# Nanobody variants against a Hymenobacter XRE family transcriptional regulator

Target, an XRE family transcriptional regulator from Hymenobacter: MPQVCIYPKDAARLTGTQYTTGKCLLQRIRTKLGKPVRAYVSVAEFCAFTGLPVAEVSAALNGPTGGPDPAR

Starting nanobody, numbered sequentially rather than by an antibody scheme: EVQLLESGGGEVQPGGSLRLSCAASGFTFSTYNVSWYRQAPGKQREWVSTILDDGITVYAESVKGRFTISRDNAKNTLYLQMSSLRAEDTAVYYCAKKDNRIRGGRLLRSGKIYWGQGTLVTVKP

Modelled complex:
């Protein structure tokens, strides 16, 4: 499975905001979902809150850059 | 023209159930995340639940386990099955769609949110 969680750098990049703004967005998502402050935020959860389509977010995480790709 | 039309609201006793519907038109329904929001009198509109374009569902903590969101892409219809209703669930419920997109790894446009007219749910004390 490609990347399944959203980290602060991803949230910032995908929303066109600064790192700290992306980090705060993830905390707001955790709060709305009743998750602990350290919990991972899934791609699905991020999409539900931001309104971004899952296919587009998945493509952006694994798309033109390829991201940090482990060996096959 | 994007159009969203909610129905199914009404009065219900605590512990009761209602099913809301939202008829959608003017866009390719199946490719968008669609959501329910609600607004109680004197309060800000709050997010309730979203069903993603791939069918995955996400819920606000306050409704998790009591509400079920679903969609029928063939009928362009969004649903919210509400059960175990409480007085604090009294609100106008809105169907919503955000117009957010990503191209080249960036947010292409900041979302305009399209809202329906709302349907009132009243849970009698």
């Amino acid at each position: 499975m490609p990347q399944v969680c959203i980290y602060p750098k991803d949230a910032a990049r995908l929303t066109g905001t600064q790192y700290t703004t992306g980090k705060c967005l993830l905390q707001r998502i955790r709060t709305k979902l009743g998750k602990p402050v350290r919990a991972y935020v899934s791609v699905a959860e991020f999409c539900a809150f931001t309104g971004l389509p899952v296919a587009e977010v998945s493509a952006a995480l694994n798309g033109p850059t390829g991201g940090p790709d482990p060996a096959r | 023209e994007v159009q969203l039309l909610e129905s199914g609201g009404g009065e219900v006793q605590p512990g009761g159930s209602l099913r809301l519907s939202c008829a959608a038109s003017g866009f390719t329904f199946s490719t968008y995340n669609v959501s329910w929001y609600r607004q109680a009198p004197g309060k800000q509109r709050e997010w309730v639940s979203t069903i993603l374009d791939d069918g995955i569902t996400v819920y606000a903590e306050s409704v998790k386990g009591r509400f079920t969101i679903s969609r029928d892409n063939a009928k362009n219809t969004l649903y919210l099955q509400m059960s175990s209703l409480r007085a604090e669930d009294t609100a106008v419920y809105y169907c919503a769609k955000k117009d957010n997109r990503i191209r080249g790894g960036r947010l292409l446009r900041s979302g305009k949110i399209y809202w329906g007219q709302g349907t009132l749910v009243t849970v009698k004390p």

Every structure and binding outcome described here is computed, not measured.

## CDR3 and the edges of the interface

Is there any binding benefit from the binder substitutions K98->H and L107->I? None is predicted, and no harm either, so the starting design remains the reference, meaning the best design so far. H98 still rests on target G51 but loses the lysine's hydrogen bond to the backbone of target F49. I107 keeps target T15 and adds target L52, while binder W47 loses target K32. These changes may roughly cancel.

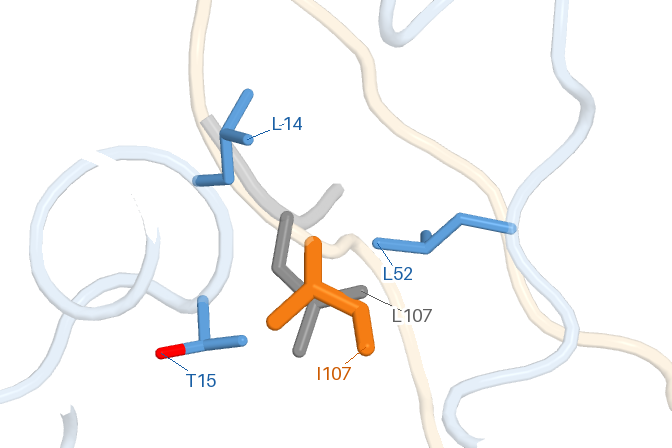
L107->I, with the old side chain in gray, the new one in orange, and target L14, T15 and L52 in blue. Each close-up shows one of several predicted models, with close polar atoms joined by dashes; the description keeps to bonds found in a majority of the models.

Should we worry that D54->Q with G105->E might wreck binding? No, the pair seems to leave predicted binding alone, and the reference stands. Binder D54 only grazes target V54, as binder G105 does target R13. Neither replacement makes a steady contact, but there is probably little to lose here.

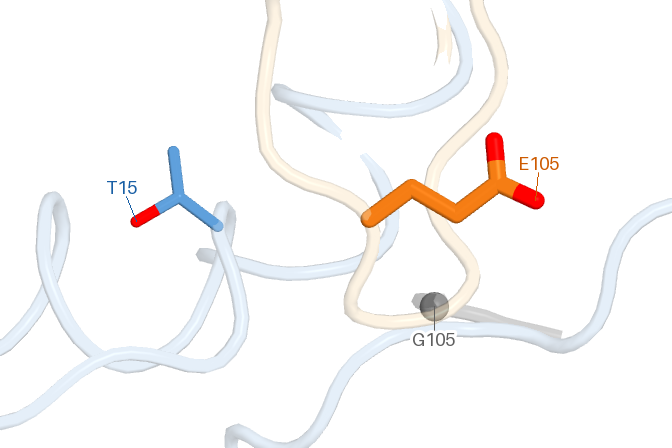
G105->E near target T15, with the old binder laid onto the new pose.

Does N100->D with R101->K help or harm binding? Neither, really, in the prediction, so neither is kept. In the reference, N100 hydrogen-bonds to the backbone of target T50 and touches target L52, while R101 lies against target P53 and forms a salt bridge with target E56. The variant cannot be placed reliably, so contacts do not explain the tie.

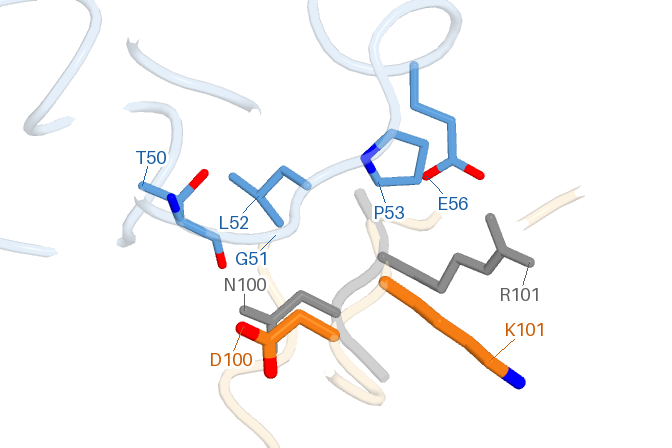
N100->D and R101->K with target T50, G51, L52, P53 and E56.

## The target surface from A44 to E56

Does the variant with V58->K and G105->L bind more tightly than the reference? No, predicted binding is weaker. Binder V58 sits against A48 on a target helix, whereas binder G105 merely brushes target R13. The new pose is uncertain. A long, charged lysine may suit that small nonpolar contact poorly, though this round does not separate the two substitutions.

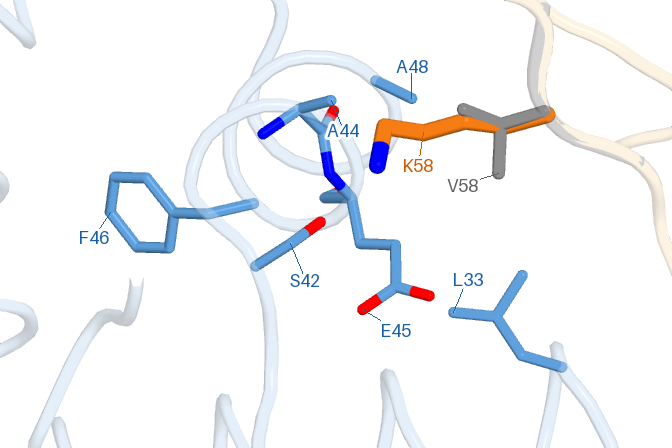
V58->K laid onto the earlier pose, with target L33, S42, A44, E45, F46 and A48.

Is there any binding penalty from N33->F with R106->D? Yes, a penalty is predicted. Binder N33, in CDR1, hydrogen-bonds to the backbone of target L52, and binder R106 has no steady partner. No dependable pose emerges for the variant. A phenylalanine side chain cannot make that bond, which is one possible cause, and the charge reversal at 106 is another.

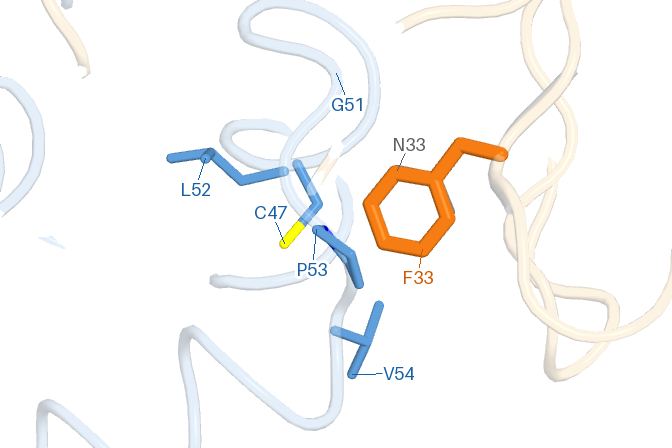
N33->F laid onto the earlier pose, with target C47, G51, L52, P53 and V54.

Is the V58->Y variant a stronger or weaker binder than the reference? Weaker, by prediction. The compact valine lies on target A48, while the tyrosine variant has no trustworthy placement. Together with the lysine round, this single substitution suggests that binder position 58 has little room for a longer side chain.

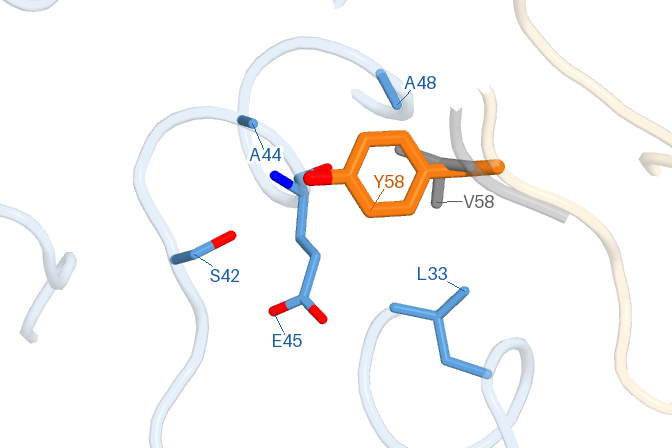
V58->Y with target L33, S42, A44, E45 and A48.

Does binding gain anything from R101->H with S110->R? Yes, a large benefit is predicted, and this variant becomes the reference. H101 stays against target E56, trading the salt bridge for a hydrogen bond and giving up target P53. Binder position 110 makes no steady target contact before or after. The shorter histidine may fit better beside the glutamate, but the contacts hardly explain so large a gain, and neither substitution can take sole credit.

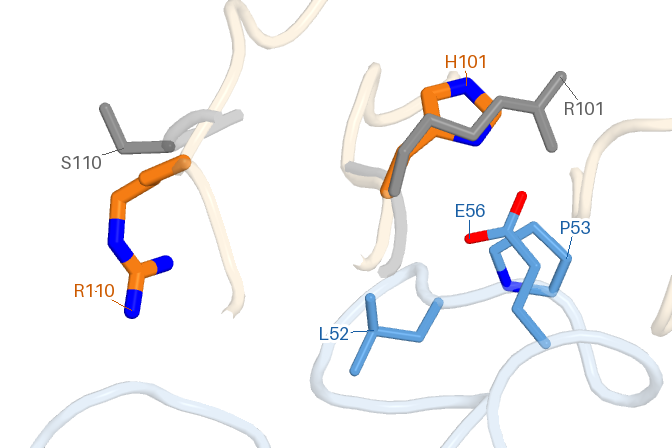
R101->H and S110->R with target L52, P53 and E56.

## CDR2 beside target V54

Is there reason to fear for binding with L52->W in the binder? Yes, binding is predicted to worsen greatly. This leucine nestles among target A44, C47, A48 and V54, a patch of small, largely nonpolar side chains. The tryptophan variant finds no convincing pose, plausibly because its double ring is too bulky for the patch.

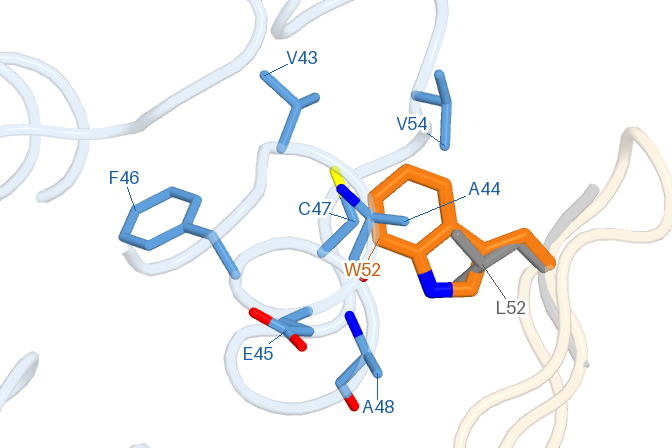
Binder L52->W laid onto the earlier pose, with target V43, A44, E45, F46, C47, A48 and V54.

Put plainly, does binder L52->Y help or harm? It harms predicted binding severely. Nothing reliable can be said about which of the leucine's contacts survive. Tyrosine is smaller than tryptophan but still broad and rigid, so the patch around target C47 and A48 may prefer a branched aliphatic shape.

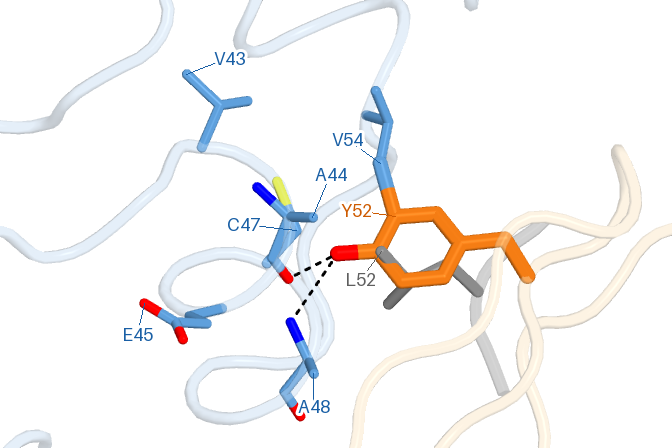
Binder L52->Y with target V43, A44, E45, C47, A48 and V54.

Does D54->Y give a tighter binder than the reference? No, modelled binding is essentially unchanged, and the aspartate stays. The tyrosine leans on target V54, which the aspartate only skims, but binder L52 loses its own contact with that valine. One contact appears to replace another.

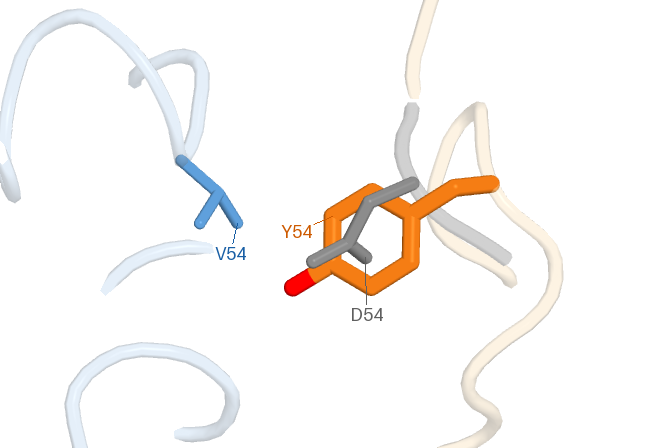
Binder D54->Y beside target V54.

## CDR3 and CDR2 on either side of the target's G51 to P53 loop

Does N100->H carry a binding penalty? Yes, it has a predicted cost. Like the asparagine, H100 hydrogen-bonds to the backbone of target T50 and touches target L52. Binder E61 gains target L33, but binder H101 no longer lies against target E56. The larger residue may disturb its neighbor even while preserving its own contacts.

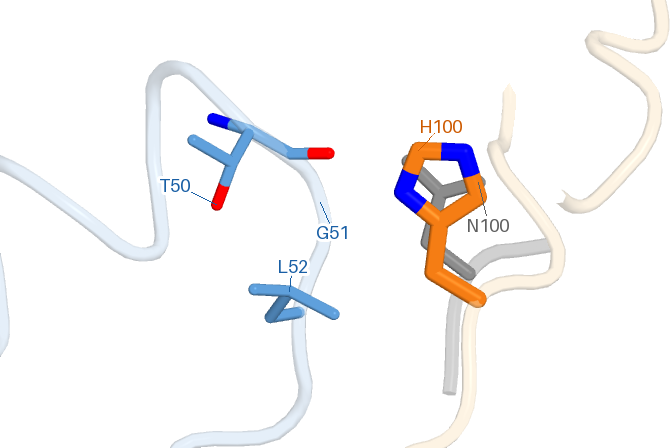
N100->H with target T50, G51 and L52.

With I56->R and I102->L, is the binder stronger or weaker than the reference? Stronger, as computed, and both substitutions enter the reference. R56 touches target A44, as the isoleucine does. L102 retains target L52, E56 and V57, including the hydrogen bond from its own backbone to E56, and reaches target L14, which I102 misses in the outgoing reference. Binder D53 also gains target V54. Better nonpolar packing at 102 may contribute, but its share is not isolated.

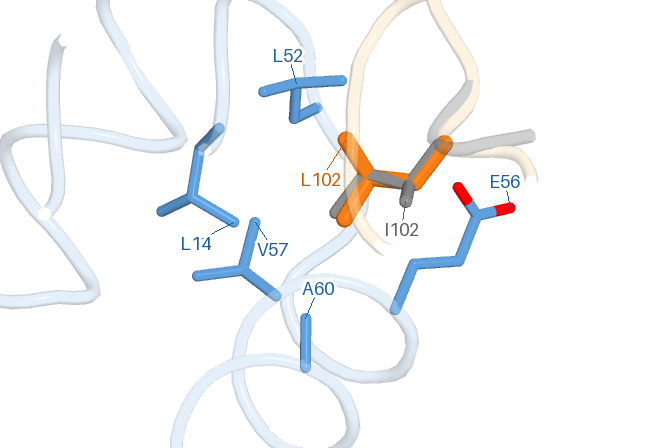
I102->L with target L14, L52, E56, V57 and A60.

Is any benefit to be had from N100->D with L102->F? None: the pair is a large predicted liability. In the reference, N100 bonds to the backbone of target T50 and L102 fits among target L14, L52, E56 and V57. The variant's placement is unresolved. Since D100 appears earlier in a neutral pair, crowding by phenylalanine is a reasonable suspicion, though the surrounding sequence now differs.

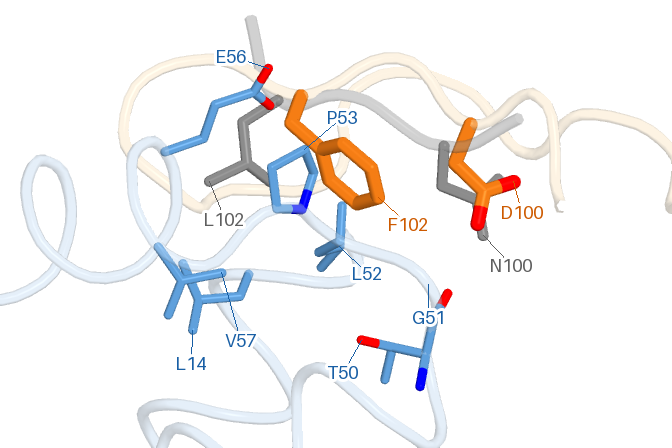
L102->F and N100->D laid onto the earlier pose, with target L14, T50, G51, L52, P53, E56 and V57.

Should D54->S with H101->R worry us? Yes, binding is expected to weaken. S54 keeps the contact that D54 now makes with target V54. R101 recovers target P53 and the salt bridge to target E56, in place of the histidine's hydrogen bond. Because earlier variants at binder 54 are neutral, this hints that histidine suits 101 better, even without a salt bridge.

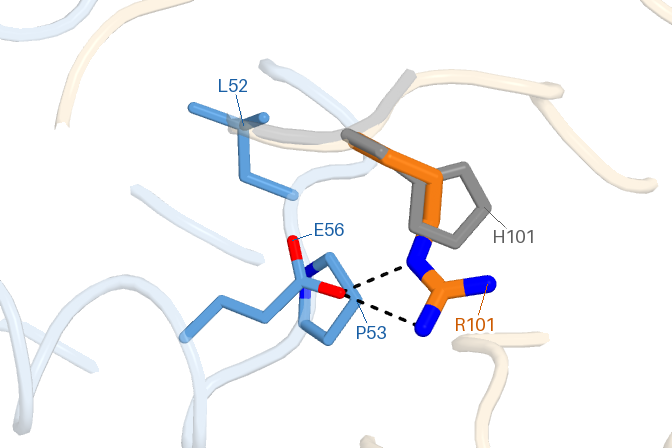
H101->R with target L52, P53 and E56.

Do T50->S and N100->Y together help or harm? They do great harm to predicted binding. In the reference, binder T50 rests on target A48 and binder N100 engages target T50 and L52. The variant yields no clear pose. Serine removes a methyl group and tyrosine adds a large ring beside the target loop, and either could be responsible.

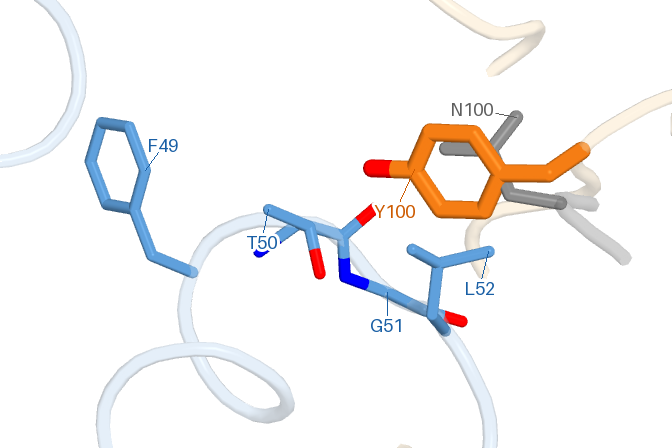
N100->Y laid onto the earlier pose, with target F49, T50, G51 and L52.

## The nonpolar patches and their borders

Does the binder hold the target more tightly with L52->F? No, computed binding is far weaker. F52 touches the same target residues as leucine: A44, C47, A48 and V54. Around it, binder N33 loses a hydrogen bond to the backbone of target C47, and binder D53 loses both target P53 and its bond to the backbone of target V54. Binder N100 and L107 gain target G51 and L52, respectively. The ring may fit only by displacing its neighbors.

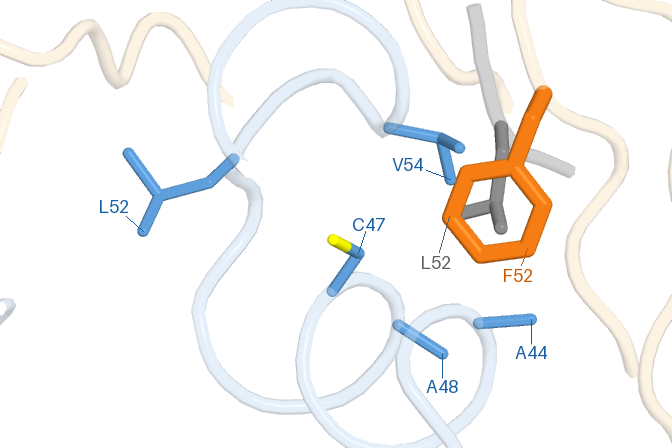
Binder L52->F with target A44, C47, A48, L52 and V54.

Is there a price to pay for L107->W? Yes, a heavy one is predicted. Binder L107 lies on target T15 and shares a backbone-to-backbone hydrogen bond with target L14. The tryptophan variant cannot be positioned with confidence. Isoleucine is tolerated here in an earlier pair, so excess bulk is a likely explanation.

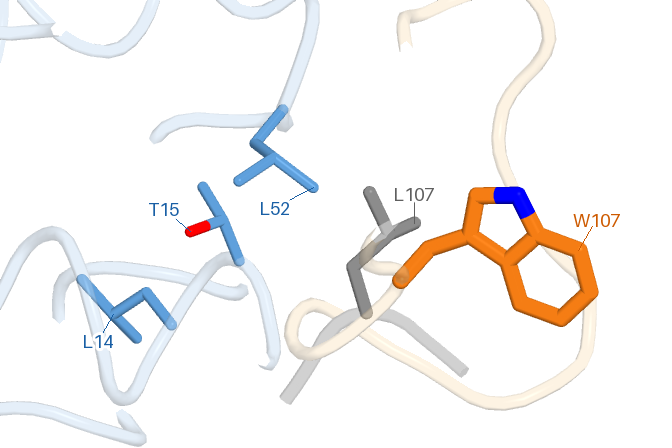
L107->W laid onto the earlier pose, with target L14, T15 and L52.

Is a binder carrying T31->L and L52->E stronger or weaker than the reference? Far weaker, the prediction says. Binder T31 scarcely reaches target P53, whereas binder L52 covers the nonpolar patch around target C47. With the new pose in doubt the cause is inferred, but burying a charged glutamate there would probably be costly.

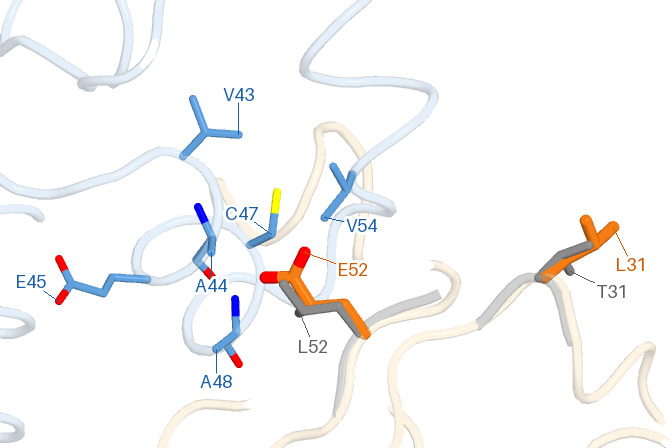
Binder L52->E and T31->L laid onto the earlier pose, with target V43, A44, E45, C47, A48 and V54.

Does D53->S bring any binding benefit? Yes, a predicted benefit, and it joins the reference. Binder D53 touches target P53 and V54 and hydrogen-bonds to the backbone of target V54 and A55, while S53 has no steady partner. Binder N33 also loses its bond to target C47, and binder D54 loses target V54. In the framework, binder E46 gains a salt bridge with target K32. The contacts do not readily explain the improvement, though removing a partly buried charge might.

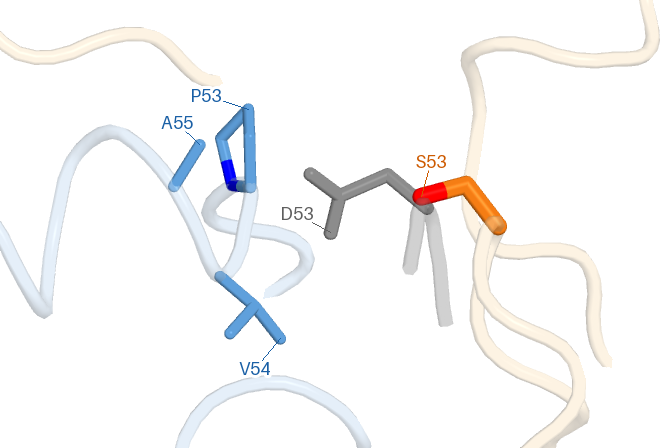
Binder D53->S with target P53, V54 and A55.

## The whole interface

The best design combines D53->S, I56->R, R101->H, I102->L and S110->R. It is predicted to bind far better than the start, and its interface is modelled with moderate confidence.

Its sequence: EVQLLESGGGEVQPGGSLRLSCAASGFTFSTYNVSWYRQAPGKQREWVSTILSDGRTVYAESVKGRFTISRDNAKNTLYLQMSSLRAEDTAVYYCAKKDNHLRGGRLLRRGKIYWGQGTLVTVKP

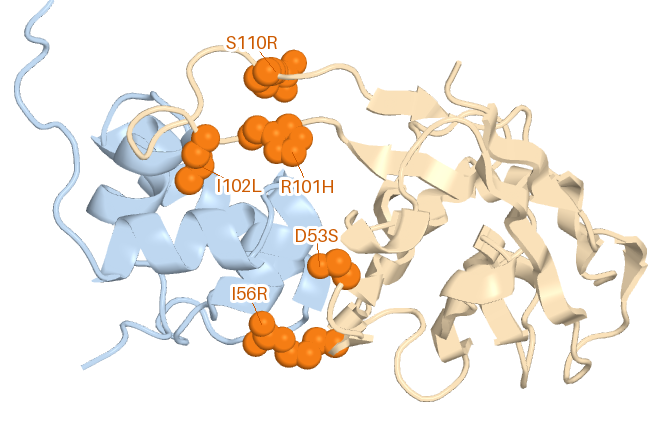
The final complex, with the target in pale blue, the binder in pale orange, and side chains that differ from the start as orange spheres.

Against the target helix bearing A44, C47 and A48, the predictions favor compact aliphatic side chains: leucine at binder 52 above all, and valine at 58, with binder T50 and R56 alongside. Serine is preferred to aspartate at binder 53, while 54 tolerates variety.

In CDR3, they favor asparagine at 100 for the target's backbone and a leucine-sized residue at 107 against target T15. Histidine at 101, facing target E56, and leucine at 102, among target L14, L52 and V57, are also favored, although that evidence comes from paired substitutions. Binder N33 and K98 add hydrogen bonds to the target's backbone, and framework residues E46, W47, A60 and E61 meet the target's K32 to G34 stretch.

The predictions argue most strongly against aromatic rings at binder 52 and tryptophan at 107, and also against tyrosine at 58 and histidine at 100. Paired rounds cast suspicion on charge at 52 or 58 and on large rings at 33, 100 or 102. Overall, they favor modest side chains that fit this surface without displacing their neighbors.